User: The target is the N-acetyltransferase GCN5 from Salinisphaera hydrothermalis.

Target sequence: MPGDQTVSITRVPAAERALIHDLYPTYIEAMSAFVSVPTTADGALRFDPAWQEPHHHPYAIRCGQHLAGFALLRPAAADTGIHDMGQFFVRPEYRRAGVGERAARLCLAAHPGHWQIRVLLNNQPALSFWEHVIAAATGGTYTATQEFDEDLRMQFFRFAC

Starting binder: MTYNELFEAFFEPERLREYLRQHFSPEVAEEMVRIVSRALASGEEEFRGLMQRMREVKARVSDPKQKEIIEEVLSLMRAILMFSFIMGAQDV

In silico complex, binder last:
Amino acid sequence: MPGDQTVSITRVPAAERALIHDLYPTYIEAMSAFVSVPTTADGALRFDPAWQEPHHHPYAIRCGQHLAGFALLRPAAADTGIHDMGQFFVRPEYRRAGVGERAARLCLAAHPGHWQIRVLLNNQPALSFWEHVIAAATGGTYTATQEFDEDLRMQFFRFAC
Amino acid sequence: MTYNELFEAFFEPERLREYLRQHFSPEVAEEMVRIVSRALASGEEEFRGLMQRMREVKARVSDPKQKEIIEEVLSLMRAILMFSFIMGAQDV
Repeated sequence: MPGDQTVSITRVPAAERALIHDLYPTYIEAMSAFVSVPTTADGALRFDPAWQEPHHHPYAIRCGQHLAGFALLRPAAADTGIHDMGQFFVRPEYRRAGVGERAARLCLAAHPGHWQIRVLLNNQPALSFWEHVIAAATGGTYTATQEFDEDLRMQFFRFAC
Repeated sequence: MTYNELFEAFFEPERLREYLRQHFSPEVAEEMVRIVSRALASGEEEFRGLMQRMREVKARVSDPKQKEIIEEVLSLMRAILMFSFIMGAQDV
């Protein structure tokens, strides 16, 4: 049963980044509902800063032994000490039984301190998901503001945990 | 050139230059190629600055086709920015 398996996060070394890159087509397709992307992007877009820049933490999300998604944590800005969820994706097959929430909580627990999470304002499922996770993690103590980032209207969640 | 082909050309400067020279003066086409090429080698802050430089190019042209091409370039730069630096967490 999927709900009976342990959810884990494991850092992905640069030599194994193909593991995450192989999920890009599914991730890009999911994102195409909210932002214009070229259909050939699935093999060309890279998250190379996740393996090239300091204080980036590329995680594989697993349910049991099965790859369920990824989380590419980054600093919110250079030298601030504020964490940012960057990129977070759970494969459609694993979106039940709370895999995403358990993975998100593991990421927050692994990196205590101040956080920023940015969500496209037109992505209502992600807004609902992150509000739920953040409210639970902080006991409701967070701020949520609408701000533009490169002509994209986003909700910025800011909190400590 | 289709939207997808333009994206591929981002990673092939000579192909991008050839295409842009068909629609822009040599000076503007070279500026655009330089902006794109530099952006692909940049961190987030410089990438954002180069997008602003591209917006300034758009403001300097009046031809609707030229504006359309620059809008496509900016859309592709935005996609790269989002998937490389700033995209928020998603669980659909």

Model: All structures and effects described here come from prediction, so real binding may differ.

User: The first trial is F83Y/I86L. Binder F83, in helix 5, lies against target Y27, I28, M31, V37 and L45, while loop residue I86 touches target R118. Does predicted binding rise?

Model: No, it stays about flat, so the starting design remains the parent. Y83 keeps those contacts except Y27 and gains a backbone hydrogen bond to target Q87. L86 still touches R118. Both conservative swaps appear tolerated.

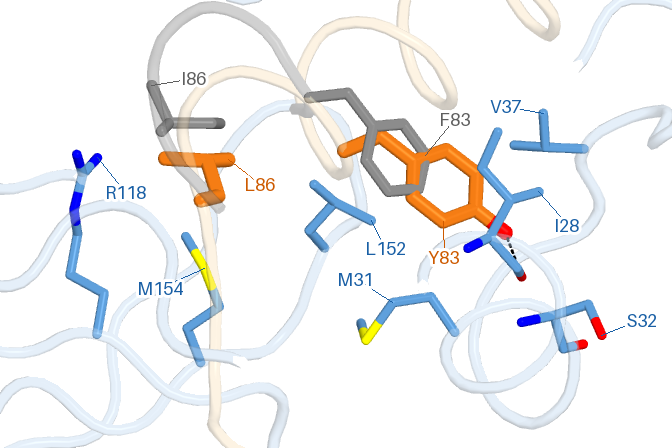
F83Y/I86L near target I28, M31, V37 and R118, with old side chains gray, new ones orange and target residues blue. In every panel, a dashed line is a polar contact in that particular model; only those that persist from model to model count as bonds in the text.

User: What would you expect from I86E, which puts an acid where the binder touches target R118?

Model: Probably weaker binding, and the parent stays. No reliable pose emerges. Pairing with arginine looks attractive, but leucine is tolerated here, so stripping water from a charged group may cost more than it returns.

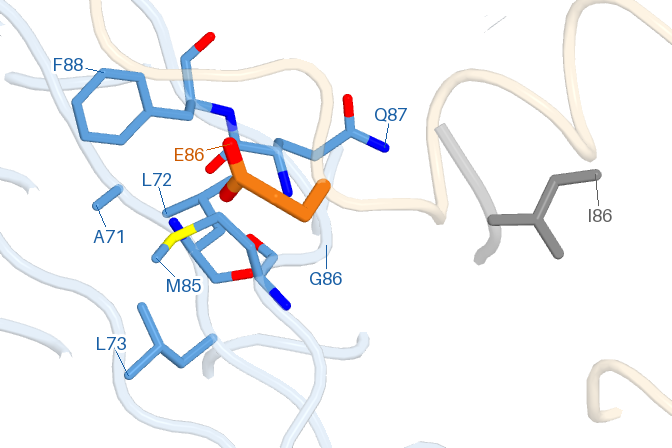
I86E overlaid on the parent's pose, near target L72, M85, G86 and Q87.

User: Assume R48E/M87S is introduced. Binder R48, in helix 4, forms salt bridges with target D149 and E150 but sits near the like-charged R118. Loop residue M87 touches target M31 and L120. Is binding predicted to drop?

Model: Yes, it is predicted to drop, so neither mutation is kept. The binder's placement becomes uncertain. Facing acids with an acid could be responsible, as could losing methionine's nonpolar surface.

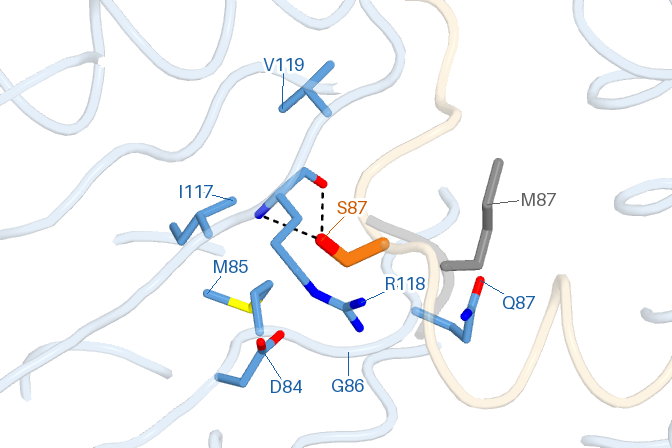
M87S near target M85, G86, Q87 and R118.

User: In binder helix 4, E44 pairs with target R74 and R55 with target E150. Does E44N/R55Q hurt predicted binding?

Model: Yes, it hurts, and the parent stands. The complex has no dependable pose. Neutral amides cannot form salt bridges, a plausible cause, though the pair doesn't reveal which loss matters more.

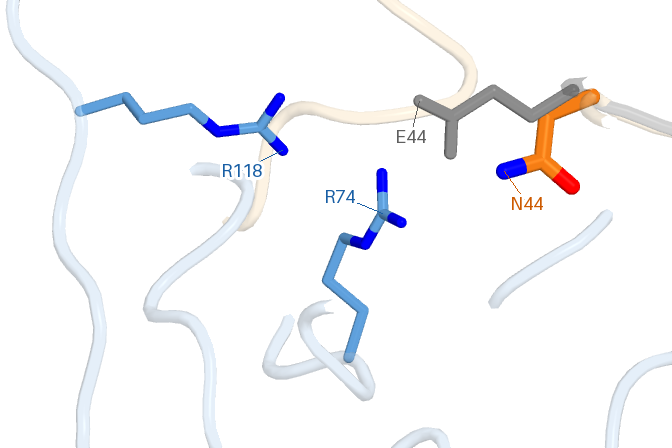
E44N overlaid on the parent's pose, with target R74 and R118.

User: Binder L81, in helix 5, rests against target E150. Determine whether predicted binding rises after L81R.

Model: No, it falls, and the mutation is dropped. There is no trustworthy pose to inspect. Although E150 is acidic, leucine may supply snug packing that a long, charged arginine cannot.

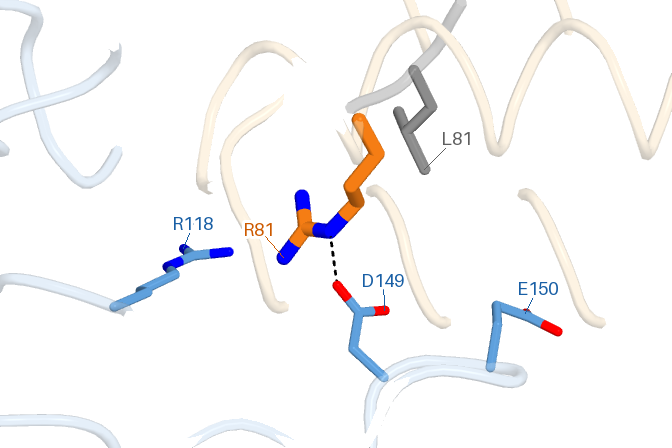
L81R near target R118, D149 and E150.

User: What would you expect M87I to do, given that binder M87 contacts target M31 and L120?

Model: Probably very little to binding, so the parent is unchanged. I87 touches target M31, V35 and L152, and its backbone hydrogen-bonds to Y27. One medium-sized hydrophobic residue seems able to replace another here.

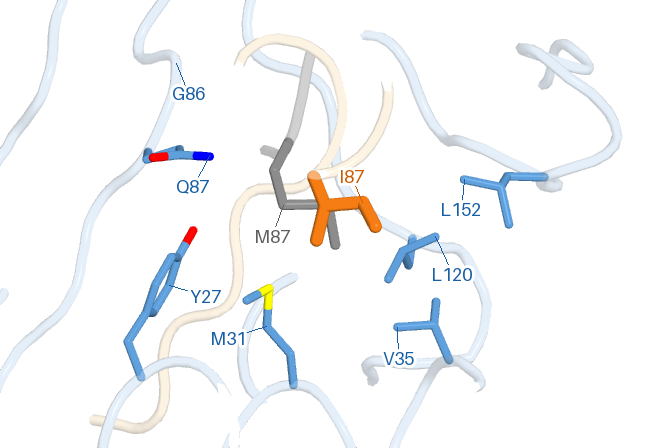
M87I among target Y27, M31, V35, L120 and L152.

User: Assume N4D/D91V is introduced. Binder N4, in helix 1, hydrogen-bonds to target T39 and touches T40. D91, in the binder's strand, forms a salt bridge with target R95. Is binding predicted to drop?

Model: No, it is predicted to rise, and this becomes the parent. The pose shifts. D4 keeps a hydrogen bond to T39, while V91 nestles against target Y27, A30, M31 and F89. Burying valine in that hydrophobic patch may outweigh the lost salt bridge, but neither mutation is tested alone.

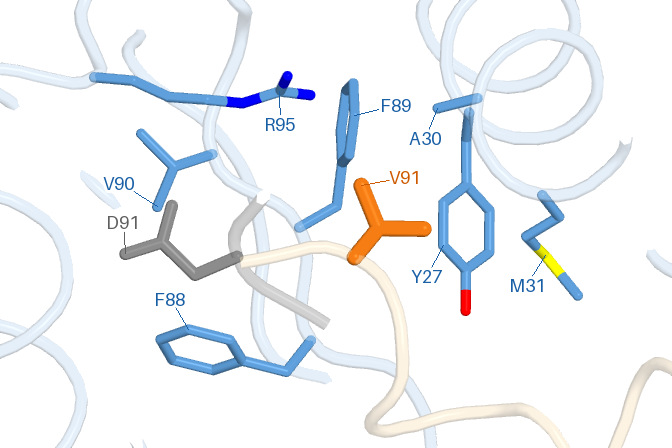
D91V with target Y27, A30, M31, F89 and R95.

User: Binder F11, in helix 1, touches target G43 and F47. Does F11Q hurt predicted binding?

Model: No, it is essentially unchanged, and the parent keeps F11. Q11 still reaches F47, suggesting that an aromatic ring is optional. The salt bridge between binder E44 and target R74 also disappears, without an evident net cost.

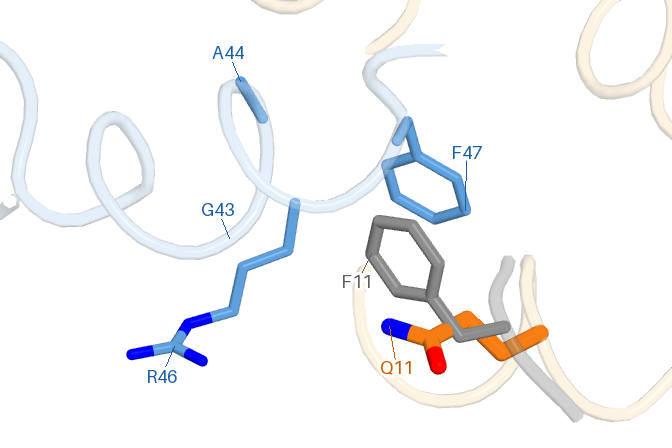
F11Q beside target G43, A44, R46 and F47.

User: Binder R48 pairs with target D149 and E150, and R78, in helix 5, with target E150 and D151. Determine whether predicted binding rises after R48M/R78L.

Model: No, it falls, so both arginines stay. The pose becomes unreliable. As with R48E/M87S, positive charge is lost opposite this acidic stretch, which probably needs it, although neither arginine is tested separately.

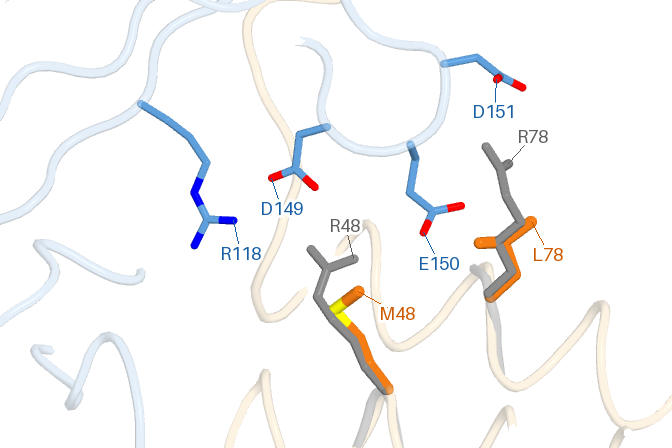
R48M/R78L overlaid on the parent's pose, near target R118, D149, E150 and D151.

User: In the binder's strand, A89 touches target W130, while Q90 hydrogen-bonds to target N123 and the backbone of R118 and L120. What would you expect from A89R/Q90R?

Model: Probably weaker binding, and the pair is discarded. The prediction settles on no clear pose. Two long, charged side chains may crowd the strand or disrupt glutamine's hydrogen bonds.

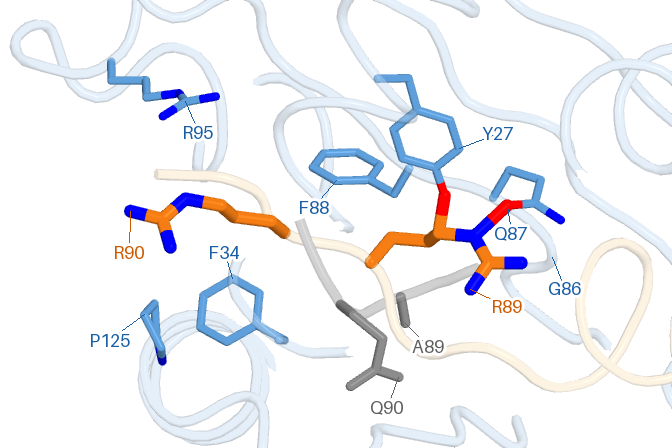
A89R/Q90R near target Y27, F34, F88, R95 and P125.

User: Assume E44Y is introduced. Binder E44 now forms salt bridges with target R74 and R118, though target D84 and D149 are also close. Is binding predicted to drop?

Model: Yes, a drop is predicted, and E44 stays. Where the binder sits is again unclear. Together with E44N/R55Q, this suggests that an acid suits the site despite the neighboring aspartates.

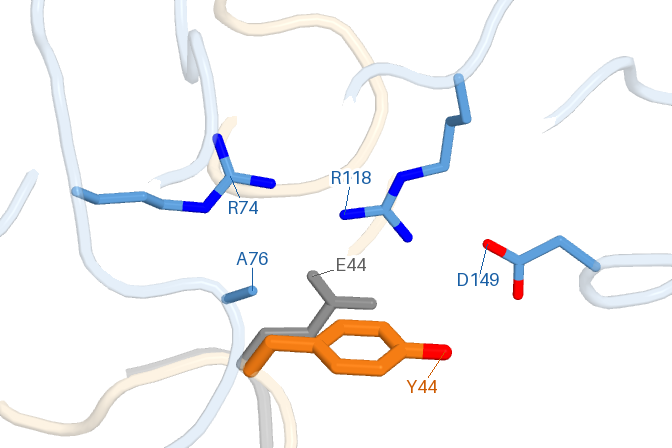
E44Y overlaid on the parent's pose, near target R74, R118 and D149.

User: Binder F10, in helix 1, and L50, in helix 4, make no consistent contact with the target. Does F10L/L50Q hurt predicted binding?

Model: No, it helps greatly, giving a new parent. Neither new residue steadily touches the target, but the pose shifts: binder Y3 reaches target V37, and D4 adds a hydrogen bond to the backbone of target T39. These contacts don't readily explain so large a gain. The binder's helices may repack, through either mutation or both.

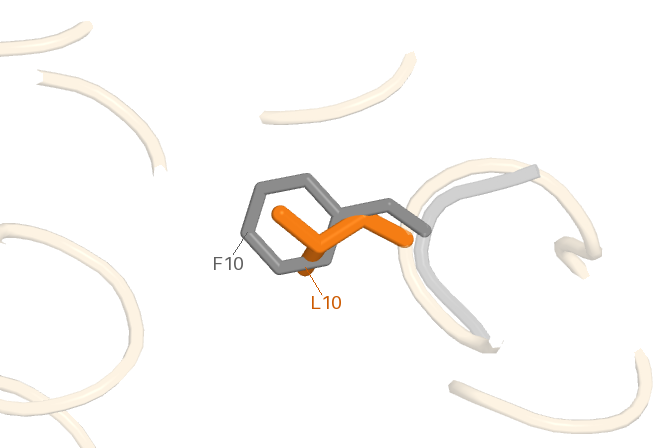
F10L with the old binder overlaid on the new pose, and no target residue close enough to draw.

User: Binder I86 now lies against target F47, P49, A50, L72, G86 and Q87. Determine whether predicted binding rises after I86G.

Model: Yes, it rises sharply, and this becomes the parent. Binder G86 makes a backbone hydrogen bond to target R74. Elsewhere, binder L40 meets target F47, and binder R78 hydrogen-bonds to the backbone of target E150. Glycine may let the loop bend or approach more closely than isoleucine allows. The leucine and glutamate variants, tried in an earlier pose, offer no such freedom either.

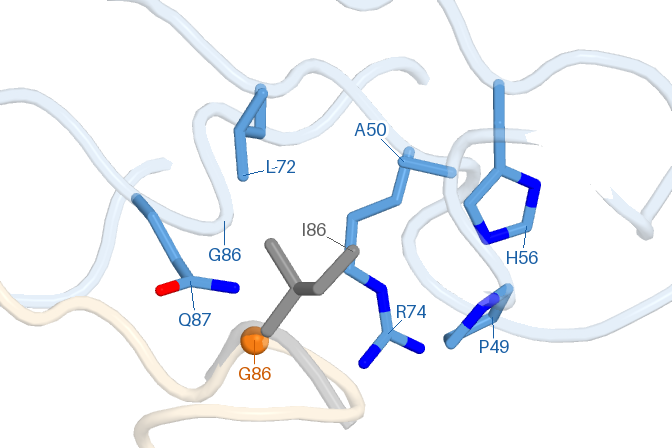
I86G near target P49, A50, L72, R74 and Q87.

User: Binder E44 pairs with target R74 in this parent. What would you expect E44K to do?

Model: Probably weaken binding, so it is not kept. The salt bridge is lost, and K44 sits near the positive target R118, where repulsion is likely. Every variant replacing E44 so far fares worse, which points to a preference for negative charge.

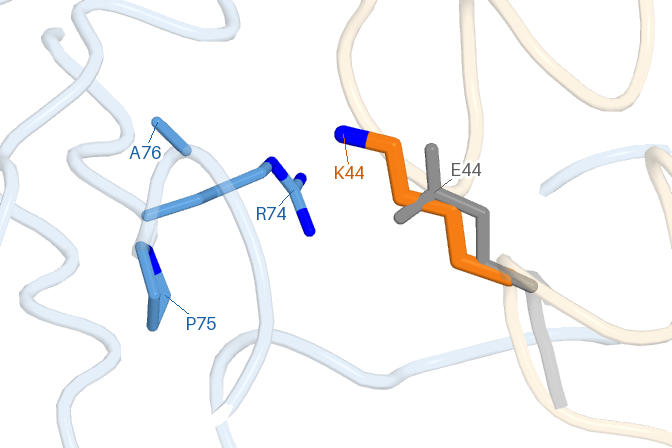
E44K beside target R74, P75 and A76.

User: Assume Y3N/G86A is introduced. Binder Y3, in helix 1, rests on target V37 and P38, and binder G86 bonds through its backbone to target R74. Is binding predicted to drop?

Model: Yes, the predicted drop is large, and the parent stands. N3 only grazes P38, and the backbone of A86 bonds to target R118 instead. Losing the ring's packing, restricting the loop with a methyl group, or both could explain it.

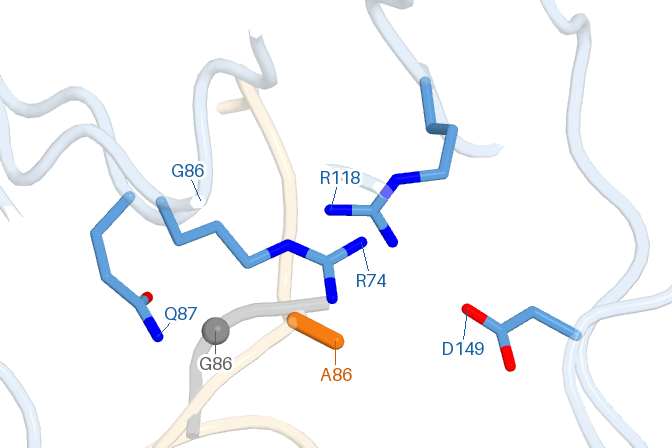
G86A near target R74, G86, Q87, R118 and D149.

User: Binder S75, in helix 5, just brushes target S36. M87 now touches target D149, E150 and L152 and shares a backbone hydrogen bond with target G86. Does S75N/M87Y hurt predicted binding?

Model: Yes, it hurts, and both mutations are dropped. N75 remains peripheral, while Y87 trades L152 for target M154. Binder residues 87, 88 and 89 all lose their backbone bonds to target G86. Tyrosine may be too bulky where isoleucine was tolerated earlier, though S75N could contribute.

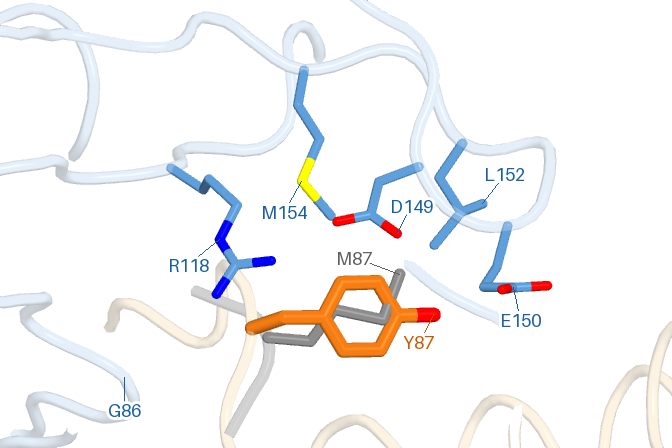
M87Y among target G86, R118, D149, E150, L152 and M154.

User: Which design is best overall, and what does this target want?

Model: The best is the parent carrying N4D/F10L/L50Q/I86G/D91V, with a confidently modelled interface and far better predicted binding than the start.

Final binder: MTYDELFEALFEPERLREYLRQHFSPEVAEEMVRIVSRALASGEEEFRGQMQRMREVKARVSDPKQKEIIEEVLSLMRAILMFSFGMGAQVV

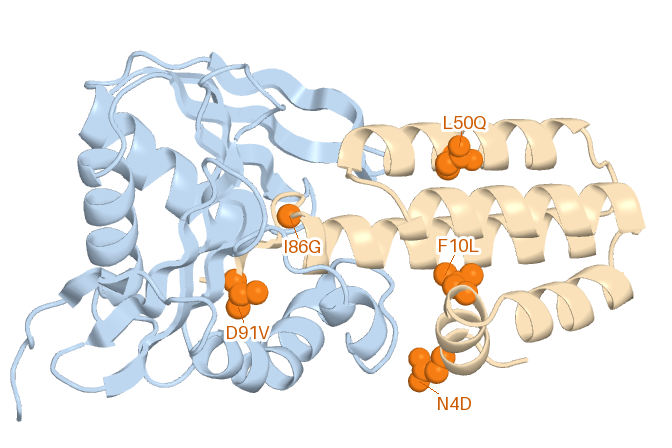
The final complex, with the target pale blue, the binder pale orange and side chains that differ from the start as orange spheres.

The predictions favor a binder whose tail pairs backbone to backbone with target G86, F88 and V90. That tail does best with glycine at binder position 86 and a medium-sized hydrophobic residue at 87, followed by compact A89 and hydrogen-bonding Q90. Binder V91 and an aromatic residue at 83 cover the hydrophobic surface around target Y27 and M31.

Around this, they favor an acid at binder position 44 for target R74, arginines at 48, 55 and 78 for target D149, E150 and D151, and leucine at 81. Binder Y3 and D4 hold the target loop from V37 to T39. L10 and Q50 help as a pair without steady target contact. Several of these preferences rest on paired mutations and are less certain.

The predictions argue against removing those complementary charges, putting arginine at binder position 81, or crowding positions 86 to 90 with bulky or charged side chains.